Biochemist: Which surface of the target, a glutathione peroxidase from Armatimonadota, does this 66-residue minibinder cover?

The target sequence: MSMSCLFFAASLLAGLSSSAGEVDLDKPIYQFTMNTIEEQSLPLLTYKGKVLMVVNVASYCGLTPQYESLQAIHEKFKDRGLIVLGFPANQFNNQEPGSNEEIKEFCTQKYGVSFPMFSKIVVKGEGIHPLYQWLIGKTDRKDIEWNFAKFIVSRDGTKAWRFPSRTKPDAHEVLKVIEQQLG

The starting binder: MKKRVKARVELFEENGVQGYVFYDRDGKKILFSDFGPDEALTPETLRHVRYIQEFIDELNEEEDAQ

Predicted starting complex, target first:
């Protein structure tokens, strides 16, 4: 009996064509290609080896001053291999209504943000981006509850830790995970 | 008939609740955050309200010039 498993052994080649539109929780975060806030395509594989802090953000939120702490975290840890990734989202009381250009202008000019910012995506409900399905699935499987939910992702892109919106980026429990993952 | 107004932010204080509310150029209310009595007075919150007001004023001016 010829082994259909041998014809199945080309699954590595098939993975390149089948990964679009589906989330694989057994693959690293690097399966995703995102659009930057300048609307350029960027594979997250670009960040392989970095500890990632992934945050959904908004310009008109009472928590928006967390940009200041996020920027401070970026500056403090970037030379040790941490990168903050900001994803604007408008599912929480319409607090991110602006265009990508307006969002970039606001965070850059008012908060001095210099960490990577991305094009606006959906992080809750219908149309949720596969990246956020992955982040939720790797942690507690609960919907994103509000603006400024935070995830830390390991250097190999396989593990994540989740922190609530009202936990500041520089809170002790957040810094503890950052330090552990940086090594 | 669609009326264009200036987008604005307003401080909100009512029944012990403090925060701010954003109105877009169509007059649509976008609810910001409820800060509670003590949070609305922090330097961070007040600075953020000023940043929003400045940015909205700039956008209004740009749109009105066109």
């Amino acid at each position: 009996m010829s082994m259909s498993c041998l014809f199945f052994a080309a699954s590595l080649l098939a993975g390149l064509s089948s990964s679009a539109g589906e989330v694989d929780l057994d693959k690293p975060i690097y399966q995703f290609t995102m659009n930057t806030i300048e609307e350029q395509s960027l594979p997250l594989l670009t960040y392989k080896g970095k500890v990632l802090m992934v945050v959904n953000v908004a310009s008109y939120c009472g928590l928006t001053p967390q940009y200041e702490s996020l920027q401070a975290i970026h500056e403090k840890f970037k030379d040790r291999g941490l990168i903050v990734l900001g994803f604007p989202a408008n599912q929480f009381n319409n607090q991110e209504p602006g265009s990508n250009e307006e969002i970039k202008e606001f965070c850059t000019q008012k908060y001095g943000v210099s960490f990577p910012m991305f094009s606006k995506i959906v992080v809750k409900g219908e149309g949720i981006h596969p990246l956020y399905q992955w982040l939720i699935g790797k942690t507690d499987r609960k919907d994103i509850e509000w603006n400024f939910a935070k995830f830390i992702v390991s250097r190999d892109g396989t593990k994540a830790w989740r922190f609530p919106s009202r936990t500041k980026p520089d809170a002790h429990e957040v810094l503890k995970v950052i330090e552990q993952q940086l090594g | 008939m669609k009326k264009r107004v200036k987008a604005r932010v307003e401080l909100f204080e009512e029944n012990g609740v403090q925060g701010y509310v954003f109105y877009d150029r169509d007059g649509k209310k976008i609810l910001f955050s409820d800060f509670g009595p003590d949070e609305a007075l922090t330097p961070e919150t007040l600075r953020h309200v000023r940043y929003i007001q400045e940015f909205i004023d700039e956008l209004n001016e740009e749109e009105d010039a066109q």

Structural biologist: It covers the target's loops around Tyr60 and Gln95, along with helical stretches around Pro65 and from Glu102 to Tyr111. The binder meets them mainly with its helix and third strand. All structures and outcomes here are computed rather than measured, and may be mistaken.

Biochemist: The first step is Ile52→Lys, in the binder's helix, where isoleucine rests against the target's Tyr60 and Phe106. Does it raise, lower or preserve predicted binding?

Structural biologist: It lowers it sharply, and no reliable bound arrangement emerges. Burying a charge between two aromatic rings is probably too costly. Ile52 stays.

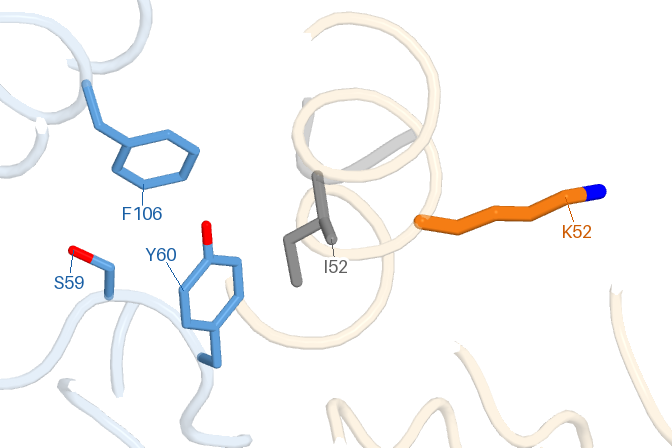
Ile52→Lys laid onto the earlier pose, with the old side chain gray, the new one orange, and target Ser59, Tyr60 and Phe106 blue. Only one of the repeated predictions is pictured each time, with dashes for its possible hydrogen bonds; the text follows the consensus of the predictions, so the two can differ.

Biochemist: In the same helix, Arg47 forms a salt bridge with target Glu68, and Phe55 lies against target Glu102, Glu105 and Phe106. Before I order Arg47→Leu/Phe55→Val, is it expected to hurt binding?

Structural biologist: Yes, predicted binding suffers badly, so neither swap is kept. The binder cannot be placed with confidence. Losing a charge pair or a broad ring could each matter, and this step cannot separate them.

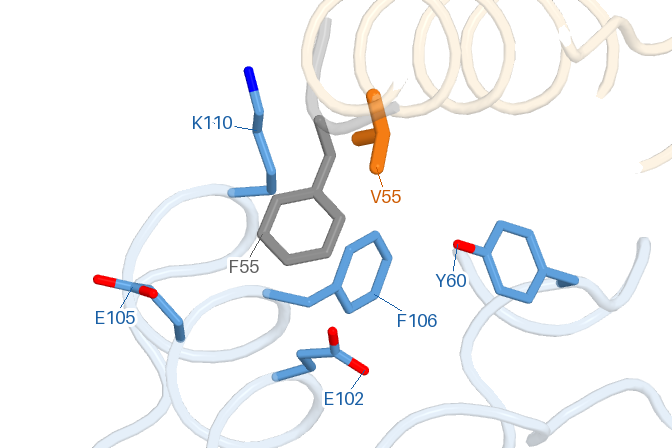
Phe55→Val with target Tyr60, Glu102, Glu105, Phe106 and Lys110.

Biochemist: The binder's helical His48 hydrogen-bonds to the target's Tyr111 and the backbone of Ser59 and Cys61, nestling among Thr64, Pro65, Phe106 and Tyr111. Binder Ile30, on the third strand, grazes target Asn94. How would Ile30→Gly/His48→Asn change the modelled interaction?

Structural biologist: It would weaken it, leaving no dependable pose. Asparagine may be too short to reach histidine's partners, and glycine may loosen the strand. The starting sequence remains the best design so far.

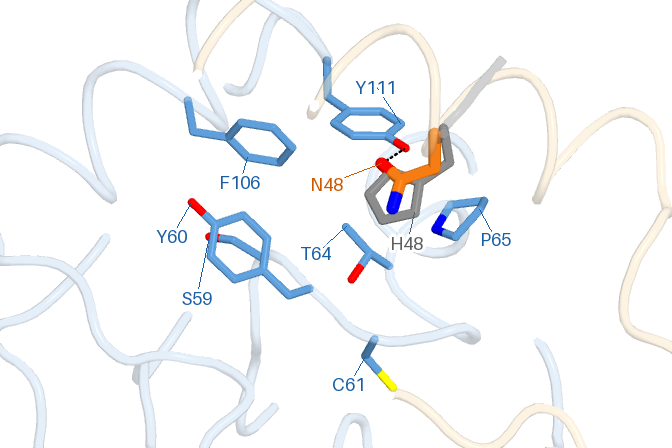
His48→Asn with target residues including Ser59, Cys61, Pro65 and Tyr111.

Biochemist: Glu62, late in the binder's helix, has no lasting contact with the target. Up, down or flat: predicted binding after Glu62→Arg?

Structural biologist: Up. Arg62 makes a salt bridge with target Glu105, and binder Glu44 no longer sits close to the like-charged target Glu68. A positive side chain probably suits the acidic end of that target helix better than a negative one. Arg62 is carried forward.

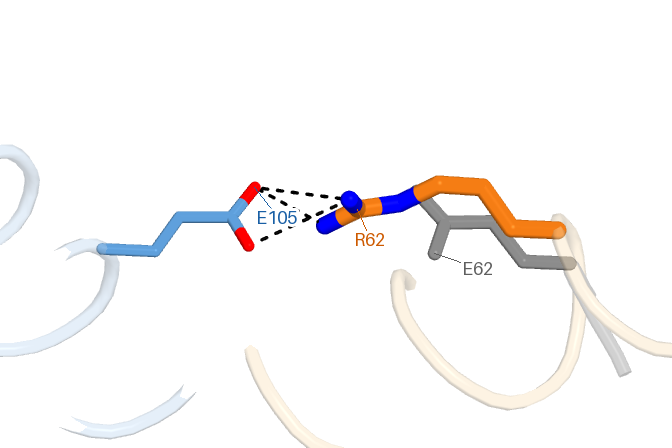
Glu62→Arg with target Glu105.

Biochemist: Back to binder Ile52, against target Tyr60 and Phe106. What is the expected affinity change for Ile52→Met?

Structural biologist: None to speak of. Methionine still touches Tyr60, though it loses Phe106. Set beside the lysine result, this suggests that the position needs hydrophobic character but allows some freedom of shape. The best design so far keeps isoleucine.

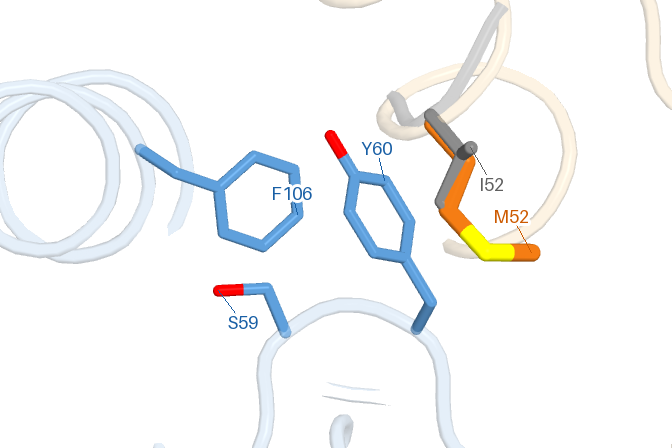
Ile52→Met with target Ser59, Tyr60 and Phe106.

Biochemist: The binder's loop residue Phe35 now has a backbone hydrogen bond to target Arg166, and its helical Glu54 pairs with target Lys110. Is the target predicted to be bound less tightly after Phe35→Ser/Glu54→Lys?

Structural biologist: Yes, much less tightly. Neither new residue holds a contact. Binder Asp24 picks up target Asn94 and Pro97, and binder Pro37 bonds to Arg166, but the losses include the bridge from binder Arg47 to target Glu68. Putting lysine near Lys110 is a plausible cause, although the serine may contribute. Both swaps are dropped.

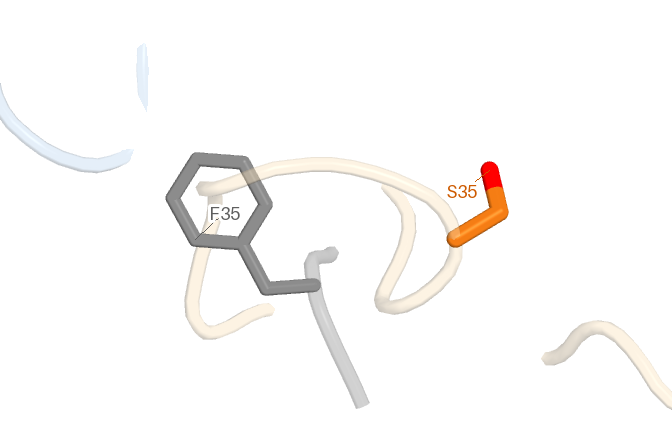
Phe35→Ser with the old binder laid onto the new pose, and no target residue near enough to be drawn.

Biochemist: Take His48→Tyr alone, replacing the binder histidine that bonds to target Ser59, Cys61 and Tyr111. Does it raise, lower or preserve computed binding?

Structural biologist: It lowers it greatly, and the binder finds no convincing placement. The longer ring probably fits poorly where histidine combines compact packing with several hydrogen bonds. His48 stays.

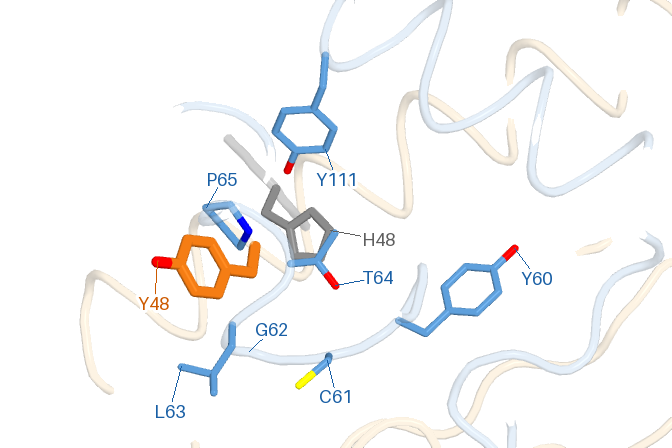
His48→Tyr with target residues including Cys61, Thr64, Pro65 and Tyr111.

Biochemist: Tyr51, in the binder's helix, leans on target Phe106, Lys110 and Tyr111, while binder Phe35 has its backbone bond to target Arg166. Before Phe35→Tyr/Tyr51→Glu goes on the order sheet, does it hurt predicted binding?

Structural biologist: Yes, it does, and the pair is set aside. Tyr35 touches target Gly62. Glu51 lies against Lys110 and forms a salt bridge with it, but loses both aromatic neighbours. The charge pair may not repay that lost packing, though the loop swap could share the blame.

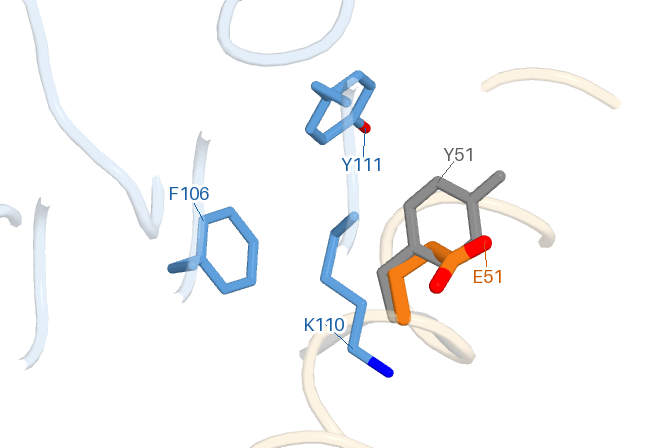
Tyr51→Glu with target Phe106, Lys110 and Tyr111.

Biochemist: Binder Phe55 currently contacts target Glu102, Glu105, Phe106 and Lys110. How would Phe55→Leu change the predicted interaction?

Structural biologist: It would weaken it severely, with no trustworthy pose to inspect. Leucine is also hydrophobic, so that property alone seems insufficient. This patch probably needs the broad, flat face of a ring. Phe55 is retained.

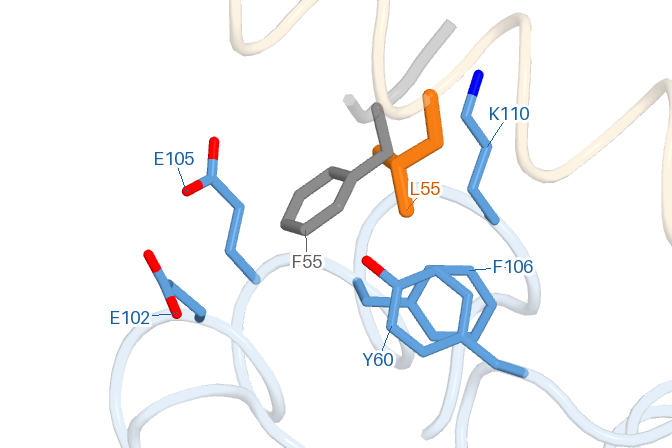
Phe55→Leu with target Tyr60, Glu102, Glu105, Phe106 and Lys110.

Biochemist: Phe22, on the binder's second strand, makes no persistent contact, while Phe32, on the third, sits against target Cys61 and Gly62. Is modelled binding up, down or flat after Phe22→Val/Phe32→Gln?

Structural biologist: Up. Val22 just brushes target Tyr60, and Gln32 makes a backbone hydrogen bond to target Gln95. Binder Ile30 gains a backbone bond to target Asn94, and binder Tyr20 bonds to the backbone of target Tyr60 and Cys61. Removing two bulky rings may let the strands settle against these loops, but neither swap can be credited alone. Both join Arg62 in the best design so far.

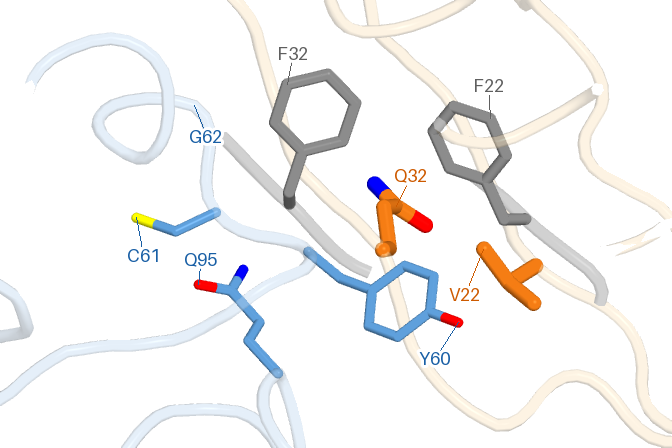
Phe22→Val/Phe32→Gln with target Tyr60, Cys61, Gly62 and Gln95.

Biochemist: Leu59, in the binder's helix, touches target Glu102. What affinity change is expected for Leu59→Phe?

Structural biologist: A decrease. Phenylalanine keeps no stable contact with the target, perhaps because its rigid ring cannot occupy the space that leucine uses. Leu59 stays.

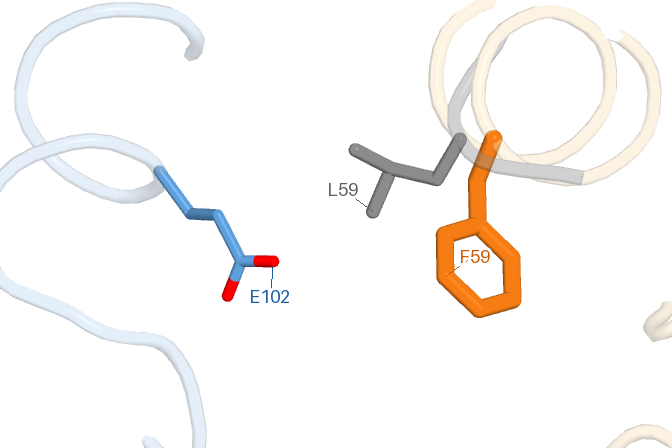
Leu59→Phe with target Glu102.

Biochemist: Binder Phe55 now rests on target Glu102, Glu105 and Phe106. Will the target be held less tightly after Phe55→Met, according to the predictions?

Structural biologist: Yes, far less tightly. Methionine touches target Tyr60 and Phe106 but gives up both glutamates. Binder Ser33 gains a bond to Tyr60's backbone, while binder Leu31 and His48 lose packing against target Asn94 and Tyr111, respectively. A flexible chain apparently cannot replace the ring, so Phe55 remains.

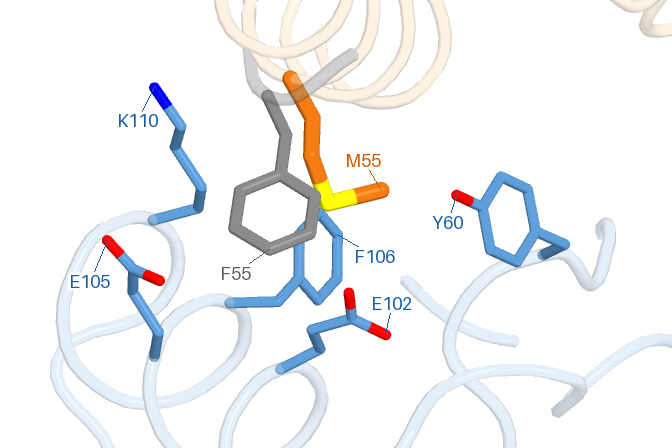
Phe55→Met with target Tyr60, Glu102, Glu105, Phe106 and Lys110.

Biochemist: Leu11→Tyr/Phe55→Trp changes that same phenylalanine, plus a leucine on the binder's first strand with no regular target contact. Does this step raise, lower or preserve predicted binding?

Structural biologist: It roughly preserves it. Tyr11 stays out of the interface, and Trp55 keeps target Glu102, Glu105 and Phe106, consistent with a preference for aromatic rings. Binder Ser33 and Ile56 gain contacts with target Tyr60, while binder His48 loses its bond to target Ser59 and its packing with Phe106 and Tyr111. These shifts may cancel out, and neither swap is adopted.

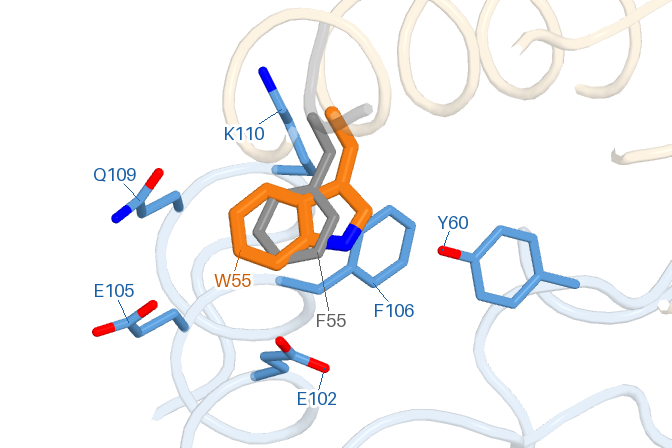
Phe55→Trp with target residues including Glu102, Glu105, Phe106 and Gln109.

Biochemist: Tyr20, on the binder's second strand, lies against target Tyr60 and hydrogen-bonds to the backbone of Tyr60 and Cys61. Before I order Tyr20→Phe, should I expect it to hurt binding?

Structural biologist: No, it is actually predicted to help. Phe20 keeps the packing with Tyr60 and loses the hydrogen bonds, so the contacts alone don't explain the gain. Possibly those bonds fail to repay the cost of stripping water from the hydroxyl. Phe20 is carried forward.

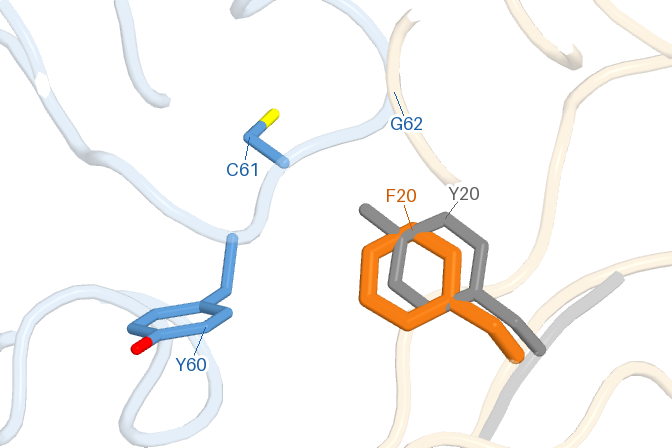
Tyr20→Phe with target Tyr60, Cys61 and Gly62.

Biochemist: Binder Gln32 has its backbone bond to target Gln95, and binder His48 its network with target Ser59, Cys61 and Tyr111. How would Gln32→Tyr/His48→Tyr change the computed interaction?

Structural biologist: It would weaken it. Tyr32 keeps the backbone bond and adds packing and a hydrogen bond with target Asn93. Tyr48 still bonds to Ser59 and Cys61, but no longer to Tyr111. Binder Ser33 trades its bond to target Gly62 for contact with Cys61, and binder Glu39 and Tyr51 lose target Arg166 and Phe106, respectively. Given its earlier showing alone, Tyr48 is the likelier cause. Neither swap is kept.

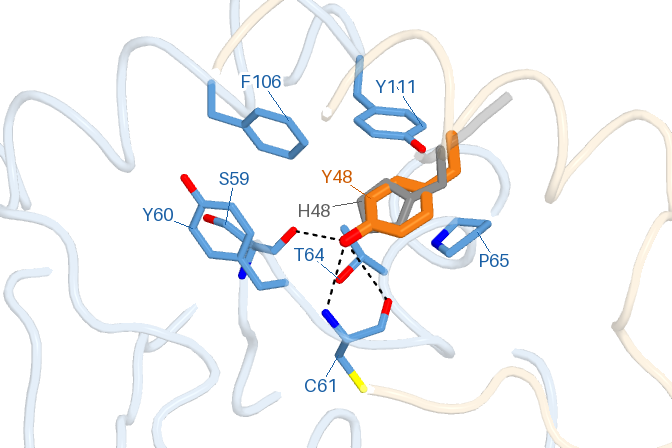
His48→Tyr with target residues including Ser59, Cys61, Phe106 and Tyr111.

Biochemist: Which design comes out best overall?

Structural biologist: The one carrying Tyr20→Phe/Phe22→Val/Phe32→Gln/Glu62→Arg, which is predicted to bind far better than the start, with a confidently modelled interface.

Its sequence: MKKRVKARVELFEENGVQGFVVYDRDGKKILQSDFGPDEALTPETLRHVRYIQEFIDELNEREDAQ

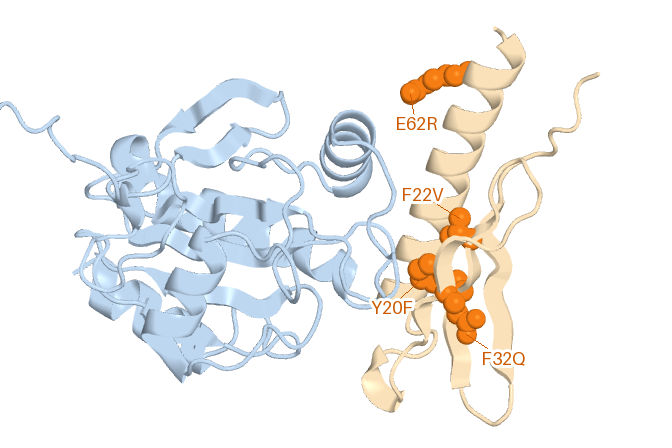
The final complex, with the target pale blue, the binder pale orange, and side chains that differ from the start as orange spheres.

Biochemist: So what does this target want from a binder?

Structural biologist: The predictions favor a binder helix with histidine at 48, a hydrophobic residue at 52, and an aromatic ring at 55 and probably 51. Together these cover the target's Tyr60, Phe106 and Tyr111. Around them they favor complementary charges: binder Arg62 against target Glu105 and, on less direct evidence, binder Arg47 against target Glu68 and binder Glu54 and Glu58 against target Lys110.

On the binder's strands they favor phenylalanine at 20 and the combination of Val22 and Gln32, with backbone hydrogen bonds to target Asn94 and Gln95. They argue against a positive charge at binder position 52, a nonaromatic residue at 55, phenylalanine at 59 and replacing His48. Lysine at 54 and glutamate at 51 also look risky, though each appears only alongside another swap.